An arginine on a loop of the target was the most distinctive residue of this site, held by both chains of the starting antibody Fv through a salt bridge, a hydrogen bond and close packing. The target was the DNA-repair protein Xrcc1 N-terminal domain-containing protein from Sar, possibly just one domain of it.

Target sequence: MPADLVSKKDGGRVLMVSSLDENHPGENIIDGSEHSYWISTGLYPQEILLQLSSPSKISSVKISTTNVKSVRVEACADDTPVNFKCLAEGSLDEKSGRLQLKELRCNDQGEPSAYVKVLILSGWHDFCSVHRVVIE

Starting Fv: VH: EVQLVESGGGLVQPGGSLRLSCAASGFGNGFVHIHWVRQAPGKGLEWIGEIPVPFGQPNVHEKFKDRFTISVDKAKNSAYLQMNSLRAEDTAVYYCTRSVISPKYYEGMDVWGQGTLVTVSS VL: DIQLTQSPSSLSASVGDRVTITCRASESVSDEESRELQWYQQKPGKAPKLLIYADDILESGVPSRFSGSGSGTDFTLTISSLQPEDFATYYCQQSYDGITFGQGTKLEIK

Here is the predicted structure of the unmutated complex.
């Protein structure tokens, strides 16, 4: 199995989320737990900034969500999280608040990335949740 | 362990209203949906609707949405089914049940209440 | 709505028999990513009990003689060696598009 480049246990981190409920923080999306999650508390777009465990080329981003409609993944090779470039975009079907699973296959990269930004551009409901992010 | 208990069933005349309650010991860990499912005497299971506890936005089957509403009160660990304009065909045992979302699966309805009987009769 | 049709509607079997119950959906309830078919057991006067979710995953505490299989439109619940406590009605249920239950299969012990 490919290694998860953002797993919390292996050194991945959630550096920032654009909104949060204190009981459901951003770290929940990479902690490997079956039942923890992050929930949005503000307007779209929503943003999740991740630091990979080490700089790596990315082939895919897998997400488990509810109420997400459109999403974009961006990455950054710099030492600081600036100058992001788009790696993938996708749409998720409406599921009436039930689980959405999506694999976003990423564009070719010239350099390894240190940071990944998951942008939730729109949703099927005012609020959405993210249950897991896996980066391979 | 999570337990669910329905209450509020009884005898009601056609055209009447009734509010059922689903009291939980707690909804449990995770992203939880509460469902209402009914079973007419001698018949199968019929899904009425659900509500995701974190969002509180119900999804009621088209058959019922004009007459039935679902709500949740997280502070009281309770969900409700408001039934209006009741008909004889609404006579059934009404169950509340929960399901949990994991990163891979919608994990079935794993906890059920005992059910509460609603009888609609003139 | 996705219609679920179970076969047979009822059956009688002896302790130790292998029992197979089928559930056919009017349209596919799976794709590459999703596994959305559940099975429940209900004894007279009691609430349903979850046996299997996500097509073939056994719920915690359910005996291993129960198994699920199938995909797309055709699903099967199997009891490998029937026990006296397995006398019940069995329902399939899908969560792919809305939520619907099959009409039920009544299992009687000879």
């Amino acid at each position: 199995m490919p290694a998860d480049l953002v797993s919390k246990k292996d050194g991945g981190r959630v550096l920032m989320v654009s909104s949060l409920d204190e009981n459901h923080p951003g770290e929940n999306i990479i902690d490997g737990s079956e039942h923890s999650y992050w929930i949005s508390t503000g307007l779209y777009p929503q943003e999740i900034l991740l630091q990979l465990s080490s700089p790596s080329k990315i082939s895919s981003v897998k997400i488990s969500t509810t109420n997400v409609k459109s999403v974009r993944v961006e990455a950054c090779a710099d030492d600081t999280p600036v100058n992001f470039k788009c790696l993938a975009e996708g749409s998720l079907d409406e599921k009436s608040g039930r689980l959405q699973l999506k694999e976003l296959r990423c564009n070719d990269q010239g350099e390894p990335s240190a940071y990944v930004k998951v942008l939730i551009l729109s949703g099927w409901h005012d609020f959405c949740s993210v249950h897991r992010v896996v980066i391979e | 362990e999570v337990q669910l208990v329905e209450s509020g069933g009884g005898l009601v005349q056609p055209g009447g209203s009734l509010r059922l309650s689903c009291a939980a010991s707690g909804f449990g860990n995770g992203f939880v949906h509460i469902h209402w499912v009914r079973q007419a005497p001698g018949k199968g299971l019929e899904w009425i609707g659900e509500i995701p506890v974190p969002f509180g936005q119900p999804n009621v089957h088209e058959k019922f949405k004009d007459r039935f509403t679902i709500s949740v009160d997280k502070a009281k660990n309770s969900a409700y089914l408001q039934m209006n304009s009741l008909r004889a065909e609404d006579t059934a045992v009404y169950y509340c049940t929960r399901s949990v979302i994991s990163p891979k699966y919608y994990e079935g309805m794993d906890v059920w209440g005992q059910g509460t009987l609603v009888t609609v009769s003139s | 709505d996705i219609q679920l049709t179970q076969s047979p509607s009822s059956l009688s079997a002896s302790v130790g028999d292998r029992v197979t119950i089928t559930c056919r959906a009017s349209e596919s309830v799976s794709d590459e990513e999703s596994r959305e078919l559940q099975w429940y057991q209900q004894k007279p006067g009691k609430a349903p009990k979850l046996l299997i979710y996500a097509d073939d995953i056994l719920e915690s505490g359910v005996p291993s003689r129960f198994s699920g299989s199938g995909s797309g439109t055709d699903f099967t619940l199997t009891i490998s060696s029937l026990q006296p406590e397995d006398f019940a009605t069995y329902y399939c249920q899908q969560s792919y598009d809305g939520i619907t239950f099959g009409q039920g299969t009544k299992l009687e012990i000879k």

Every structure and binding outcome here was computed, and none was measured. Numbering runs sequentially along each chain, not by an antibody scheme. Binder residues are marked heavy or light, and unmarked residues belong to the target.

That arginine, R98, paired with heavy E50 and lay against heavy H33, I101 and Y106. Heavy F31 rested on Y37, S129 and H131, while heavy F55 sat among I39, N67, H125, F127, C128 and S129.

## Step 1: heavy F55Y/Y105F

The heavy F55Y/Y105F variant was predicted to bind far more weakly than the starting design. Heavy F55 in CDR-H2 had been well surrounded, whereas heavy Y105 in CDR-H3 only grazed L99. The added hydroxyl may have been hard to accommodate, but the variant could not be placed reliably on the target, so the cause stayed open.

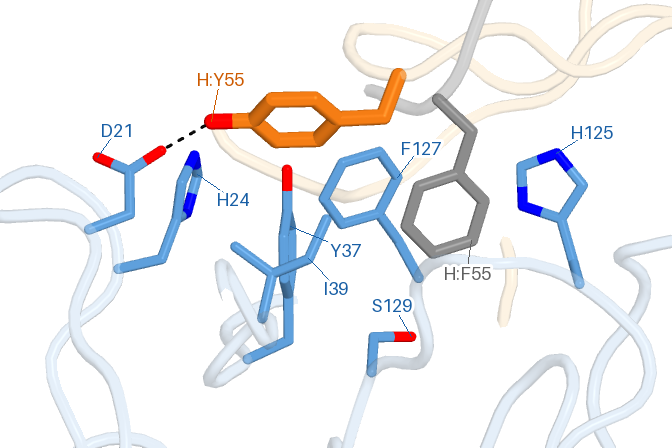
Heavy F55Y near I39, H125 and F127, with the old side chain gray, the new one orange and target residues blue. Dashes in these pictures mark polar contacts in a single prediction; only those that persist from model to model count as bonds in the text.

## Step 2: heavy P103Q, light E33L/Y96W

Heavy P103Q with light E33L/Y96W was a stronger binder in the model and became the running best. In CDR-H3, heavy Q103 kept proline's contacts with E34, S64 and R132 and added a backbone-to-backbone hydrogen bond with E34, plausibly using the amide hydrogen that proline lacks. Light L33 in CDR-L1 removed a negative charge near E103 and reached K102 as well as L101. Light W96 in CDR-L3 gained a backbone hydrogen bond to K95. Any of these could have helped.

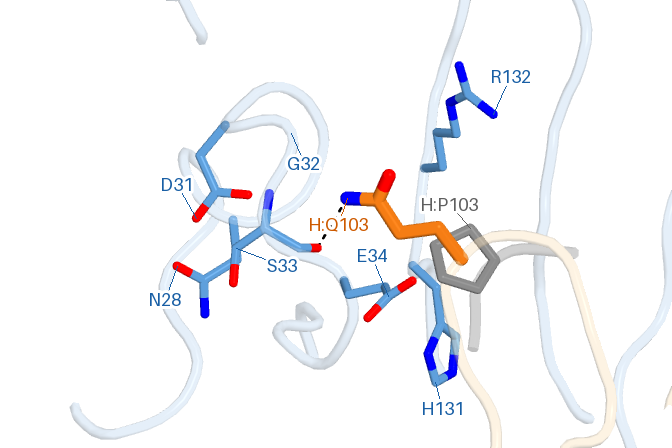
Heavy P103Q beside G32, E34 and R132.

## Step 3: heavy Y106D

With heavy Y106D applied, predicted binding was enhanced, and the change was carried forward. The CDR-H3 tyrosine had leaned on R98, while aspartate only brushed R98 and L99. The contacts do not explain the gain, although a negative charge near the arginine may have been favorable.

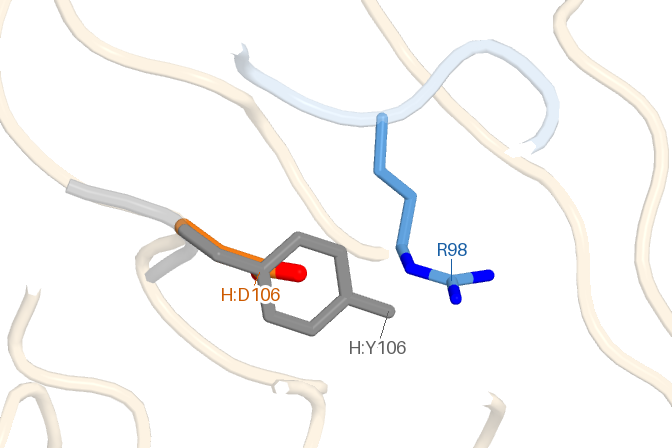
Heavy Y106D next to R98.

## Step 4: heavy Q57Y, light S34W

Under heavy Q57Y and light S34W, computed affinity went down, and both were dropped. The CDR-H2 tyrosine settled against H125, and the CDR-L1 tryptophan covered K95, L99, Q100 and L101, where the old residues had made only glancing contact. However, heavy F55 lost H125, light L33 lost K102, and heavy Q103 lost a hydrogen bond to the G32 backbone. The added bulk may have displaced useful neighbors.

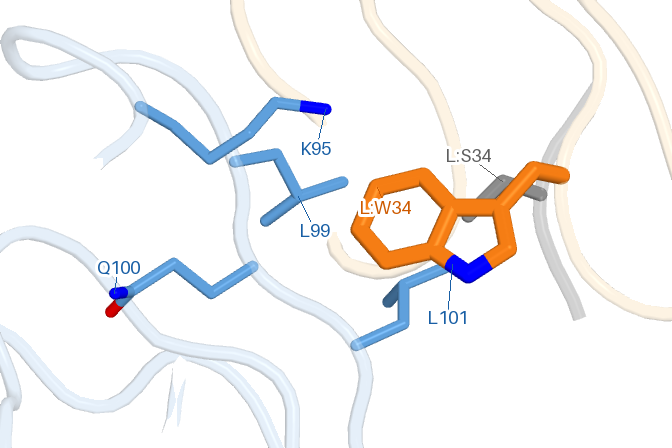
Light S34W with K95, L99, Q100 and L101.

## Step 5: heavy F31I/I101H, light G98W

The binder was changed by heavy F31I/I101H and light G98W. What followed was a large predicted impairment, so none was kept. In CDR-H1, heavy I31 held Y37 and H131 but gave up the ring's contacts with T66 and S129. Heavy H101 gained a hydrogen bond to the L99 backbone and light W98 a backbone bond to R98, yet heavy V100 and E107 no longer lay against H35. Lost packing perhaps outweighed the new bonds.

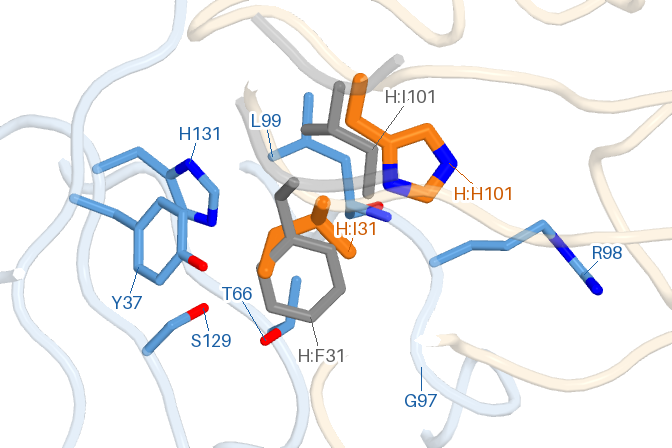
Heavy I101H and F31I among Y37, T66, R98, L99 and H131.

## Step 6: heavy D106N, light L33E

The variant with heavy D106N and light L33E was expected to bind on par with the running best, which stayed in place. Heavy N106 sat closer to R98 and L99 and hydrogen bonded to the L99 backbone. Light E33 lost K102 and put an acid back beside E103. A gain and a loss may have cancelled, or neither mattered much.

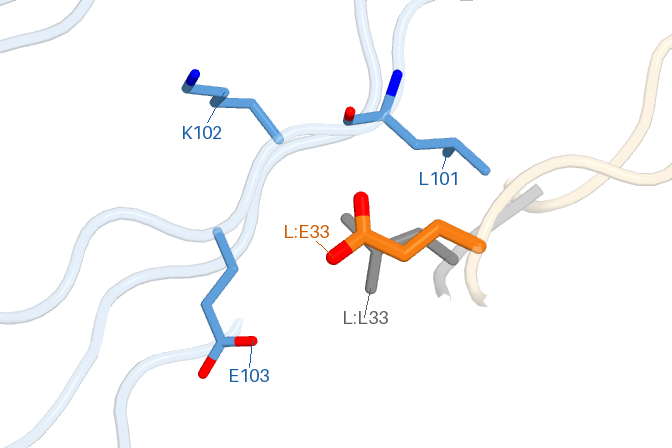
Light L33E alongside L101, K102 and E103.

## Step 7: heavy G30H/F55N/Q103D

As a variant of the running best, heavy G30H/F55N/Q103D was modelled as an about equally effective binder and was not adopted. Heavy N55 surrendered the ring's packing, just skimming N67 and F127. Meanwhile, heavy H30 in CDR-H1 settled on H35, and heavy D103 formed a salt bridge with R132 while keeping the backbone bonds to E34 and S64. These gains may have paid for the missing ring.

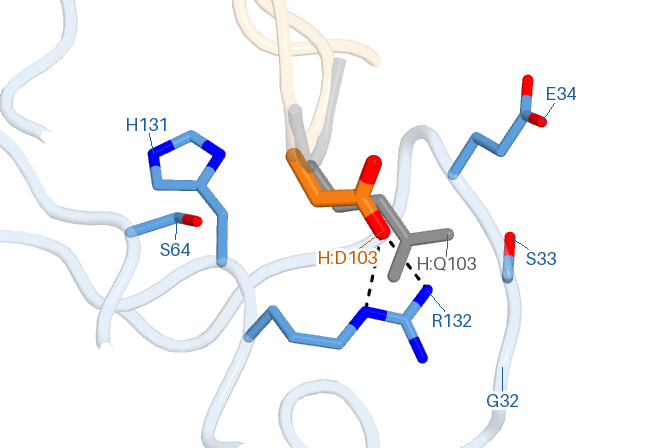
Heavy Q103D with E34, S64, H131 and R132.

## Step 8: heavy V100T/I101N/E107N

With heavy V100T/I101N/E107N applied, predicted binding was greatly reduced, and the set was discarded. Heavy N101 traded isoleucine's packing against R98 and L99 for hydrogen bonds to H35 and H131. Heavy T100 and N107 scarcely reached H35, which valine had rested on and glutamate had hydrogen bonded. Polar groups must shed water to enter an interface, so the new CDR-H3 bonds may have returned little.

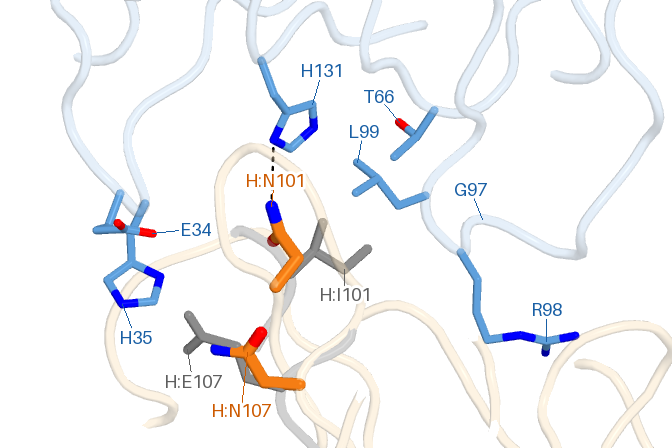
Heavy I101N and E107N near H35, R98, L99 and H131.

## Step 9: heavy N59D, light G98A

Under heavy N59D and light G98A, modelled affinity held steady, leaving the running best unchanged. Heavy D59 in CDR-H2 added a hydrogen bond to the existing S96 contact. Light A98 remained at the fringe of R98, while neighboring light D97 gained a backbone bond to that arginine. The extra bonds brought no evident benefit.

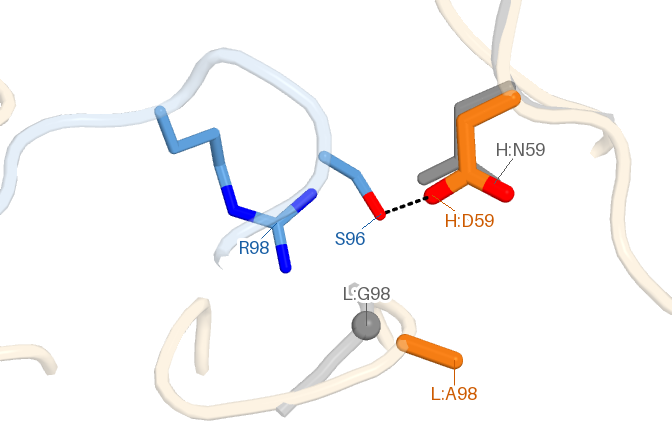
Heavy N59D and light G98A by S96 and R98.

## Step 10: heavy G56S, light G98R

The changes were heavy G56S and light G98R. What followed for predicted binding was no net effect, and neither was kept. Heavy S56 in CDR-H2 lost glycine's faint contact with H125, although heavy Q57 engaged N67 and H125. Light R98 hardly met the target's R98, which may explain why the like charge was tolerated.

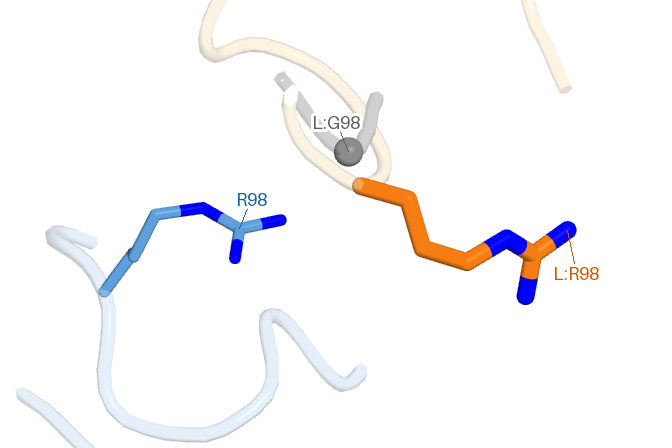
Light G98R and the target's R98.

## Step 11: heavy F55S

The heavy F55S variant was predicted to bind more weakly than the running best and was set aside. Serine retained only a trace of contact with F127 in the patch that phenylalanine had covered. Heavy Q57 picked up a hydrogen bond to H125, apparently too little to compensate. This isolated change supported the idea that the ring's loss in step 7 had been offset.

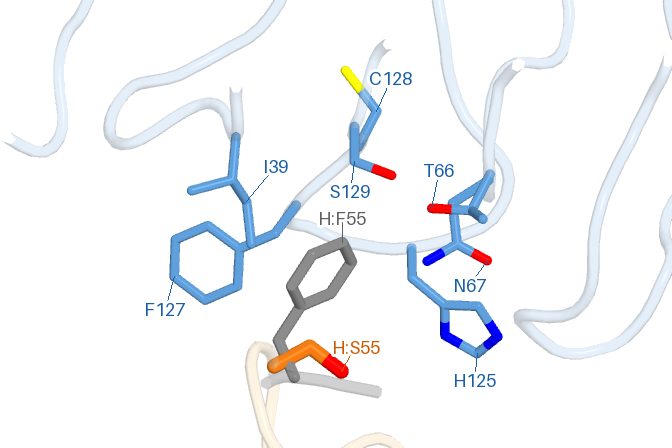
Heavy F55S facing I39, N67, H125, F127 and C128.

## Step 12: heavy F31V/F55M/K104T

Heavy F31V/F55M/K104T was a weaker binder by prediction, so the running best stood. Heavy V31 lost T66 and S129, and heavy M55 held only I39 and F127. Heavy T104 removed a positive CDR-H3 charge near R132, but any relief seemingly fell short of replacing the broad surfaces of the aromatic rings.

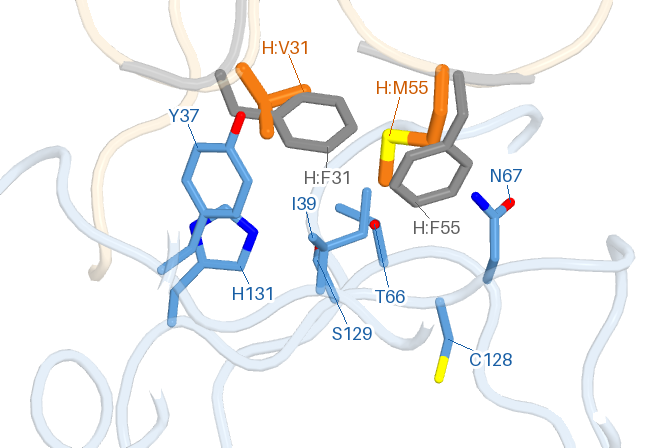
Heavy F55M and F31V around Y37, I39, T66, S129 and H131.

## Step 13: heavy P52V/P54I

With heavy P52V/P54I applied, computed binding was enhanced, giving a new running best. In CDR-H2, heavy V52 reached G97, where proline had made no lasting contact. Heavy I54 turned a faint touch on Y37 and I39 into packing against both, plus H24. Heavy Q57 also engaged N67 and H125, though heavy F55 lost S129 and heavy V100 lost H35. Better hydrophobic coverage was a plausible cause, as was a loop freed from proline's constraints.

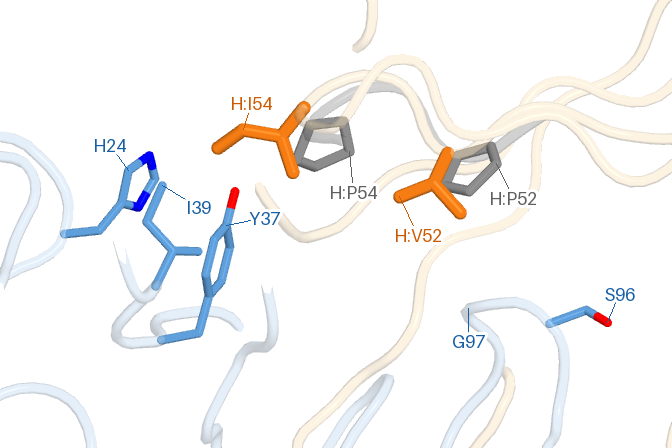
Heavy P54I and P52V with H24, Y37, I39 and G97.

## Step 14: heavy F31W

Under heavy F31W, predicted affinity went down, and phenylalanine stayed. Tryptophan kept Y37, T66, S129 and H131 and even added a hydrogen bond to the G97 backbone, so its own contacts do not explain the loss. The larger ring may have strained the fit, and heavy K104 again came close to the like charge of R132.

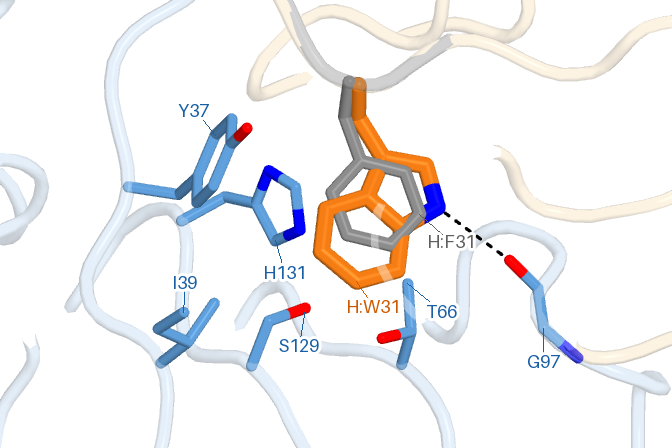
Heavy F31W amid Y37, T66, G97, S129 and H131.

## Step 15: heavy S102T/Q103G, light W96Y

The binder received heavy S102T/Q103G and light W96Y. A large impairment of modelled binding followed, and all were dropped. Heavy G103 lost glutamine's links to E34, S64 and R132, while heavy T102 left E34 to bond with H35 and S36. Light Y96, like the tryptophan, made only marginal contact. The Fv shifted on the target, and heavy I54 and F55 both lost I39, suggesting that this CDR-H3 segment had helped to position the whole binder.

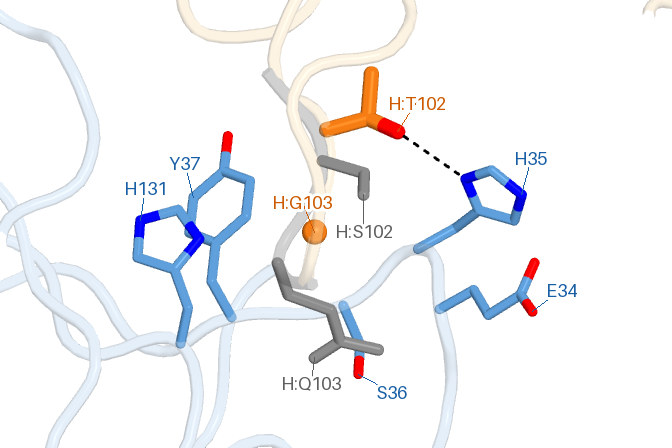
Heavy Q103G and S102T near E34, H35, S36 and H131, with the old binder laid onto the new pose.

## Step 16: heavy F55Y/S102N

The heavy F55Y/S102N variant was expected to bind more weakly than the running best and was not kept. Heavy Y55 hydrogen bonded to T66 and the S129 backbone but left I39, while heavy N102 added H35 to its E34 contact. Elsewhere, heavy F31 lost S129, heavy H33 its packing against G97, and heavy I101 its hold on R98. As in step 1, the hydroxyl may have disturbed the fit, but it was never tested alone.

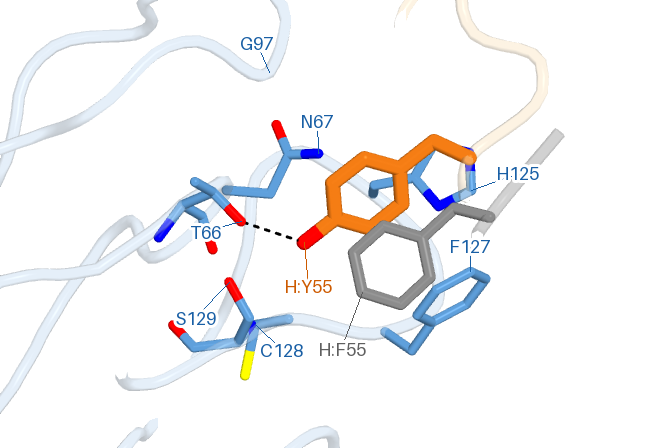
Heavy F55Y beside T66, N67, F127 and S129.

## The resulting design

The best design overall came from step 13 and carried heavy P52V/P54I/P103Q/Y106D with light E33L/Y96W. It was predicted to bind far better than the start, with a confidently modelled interface.

Final Fv: VH: EVQLVESGGGLVQPGGSLRLSCAASGFGNGFVHIHWVRQAPGKGLEWIGEIVVIFGQPNVHEKFKDRFTISVDKAKNSAYLQMNSLRAEDTAVYYCTRSVISQKYDEGMDVWGQGTLVTVSS VL: DIQLTQSPSSLSASVGDRVTITCRASESVSDELSRELQWYQQKPGKAPKLLIYADDILESGVPSRFSGSGSGTDFTLTISSLQPEDFATYYCQQSWDGITFGQGTKLEIK

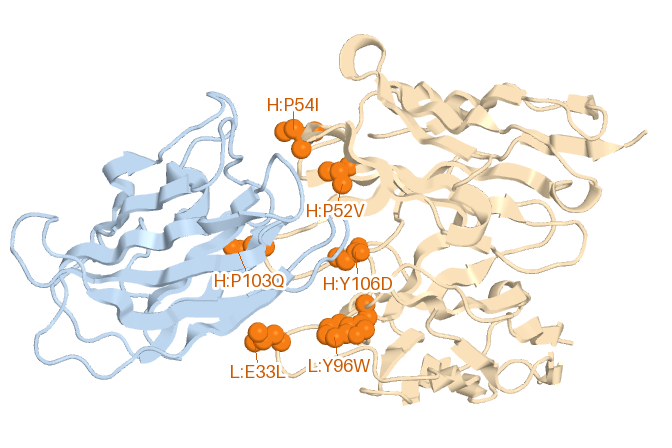
The final complex, with the target pale blue, the binder pale orange and side chains that differ from the start as orange spheres.

## What this target wants

The predictions favored hydrophobic cover over Y37, I39 and F127, supplied by phenylalanines at heavy 31 and 55 and isoleucine at heavy 54, introduced together with valine at heavy 52. Around R98, the favored design kept an acid at heavy 50, histidine at heavy 33 and isoleucine at heavy 101, and aspartate beat tyrosine at heavy 106.

At heavy 103, the models favored a residue whose backbone could bond with both E34 and S64, as glutamine and aspartate did. Heavy E107 held H35, light E36 paired with K95, and light L33 offered a neutral surface near E103, although their individual contributions were not isolated.

The predictions argued against serine at heavy 55 and tryptophan at heavy 31. Less certainly, because the changes came in groups, they disfavored tyrosine at heavy 55, smaller aliphatic residues at heavy 31, polar residues at heavy 101, glycine at heavy 103, and large aromatics at heavy 57 and light 34. Above all, they favored preserving existing packing over trading it for extra hydrogen bonds.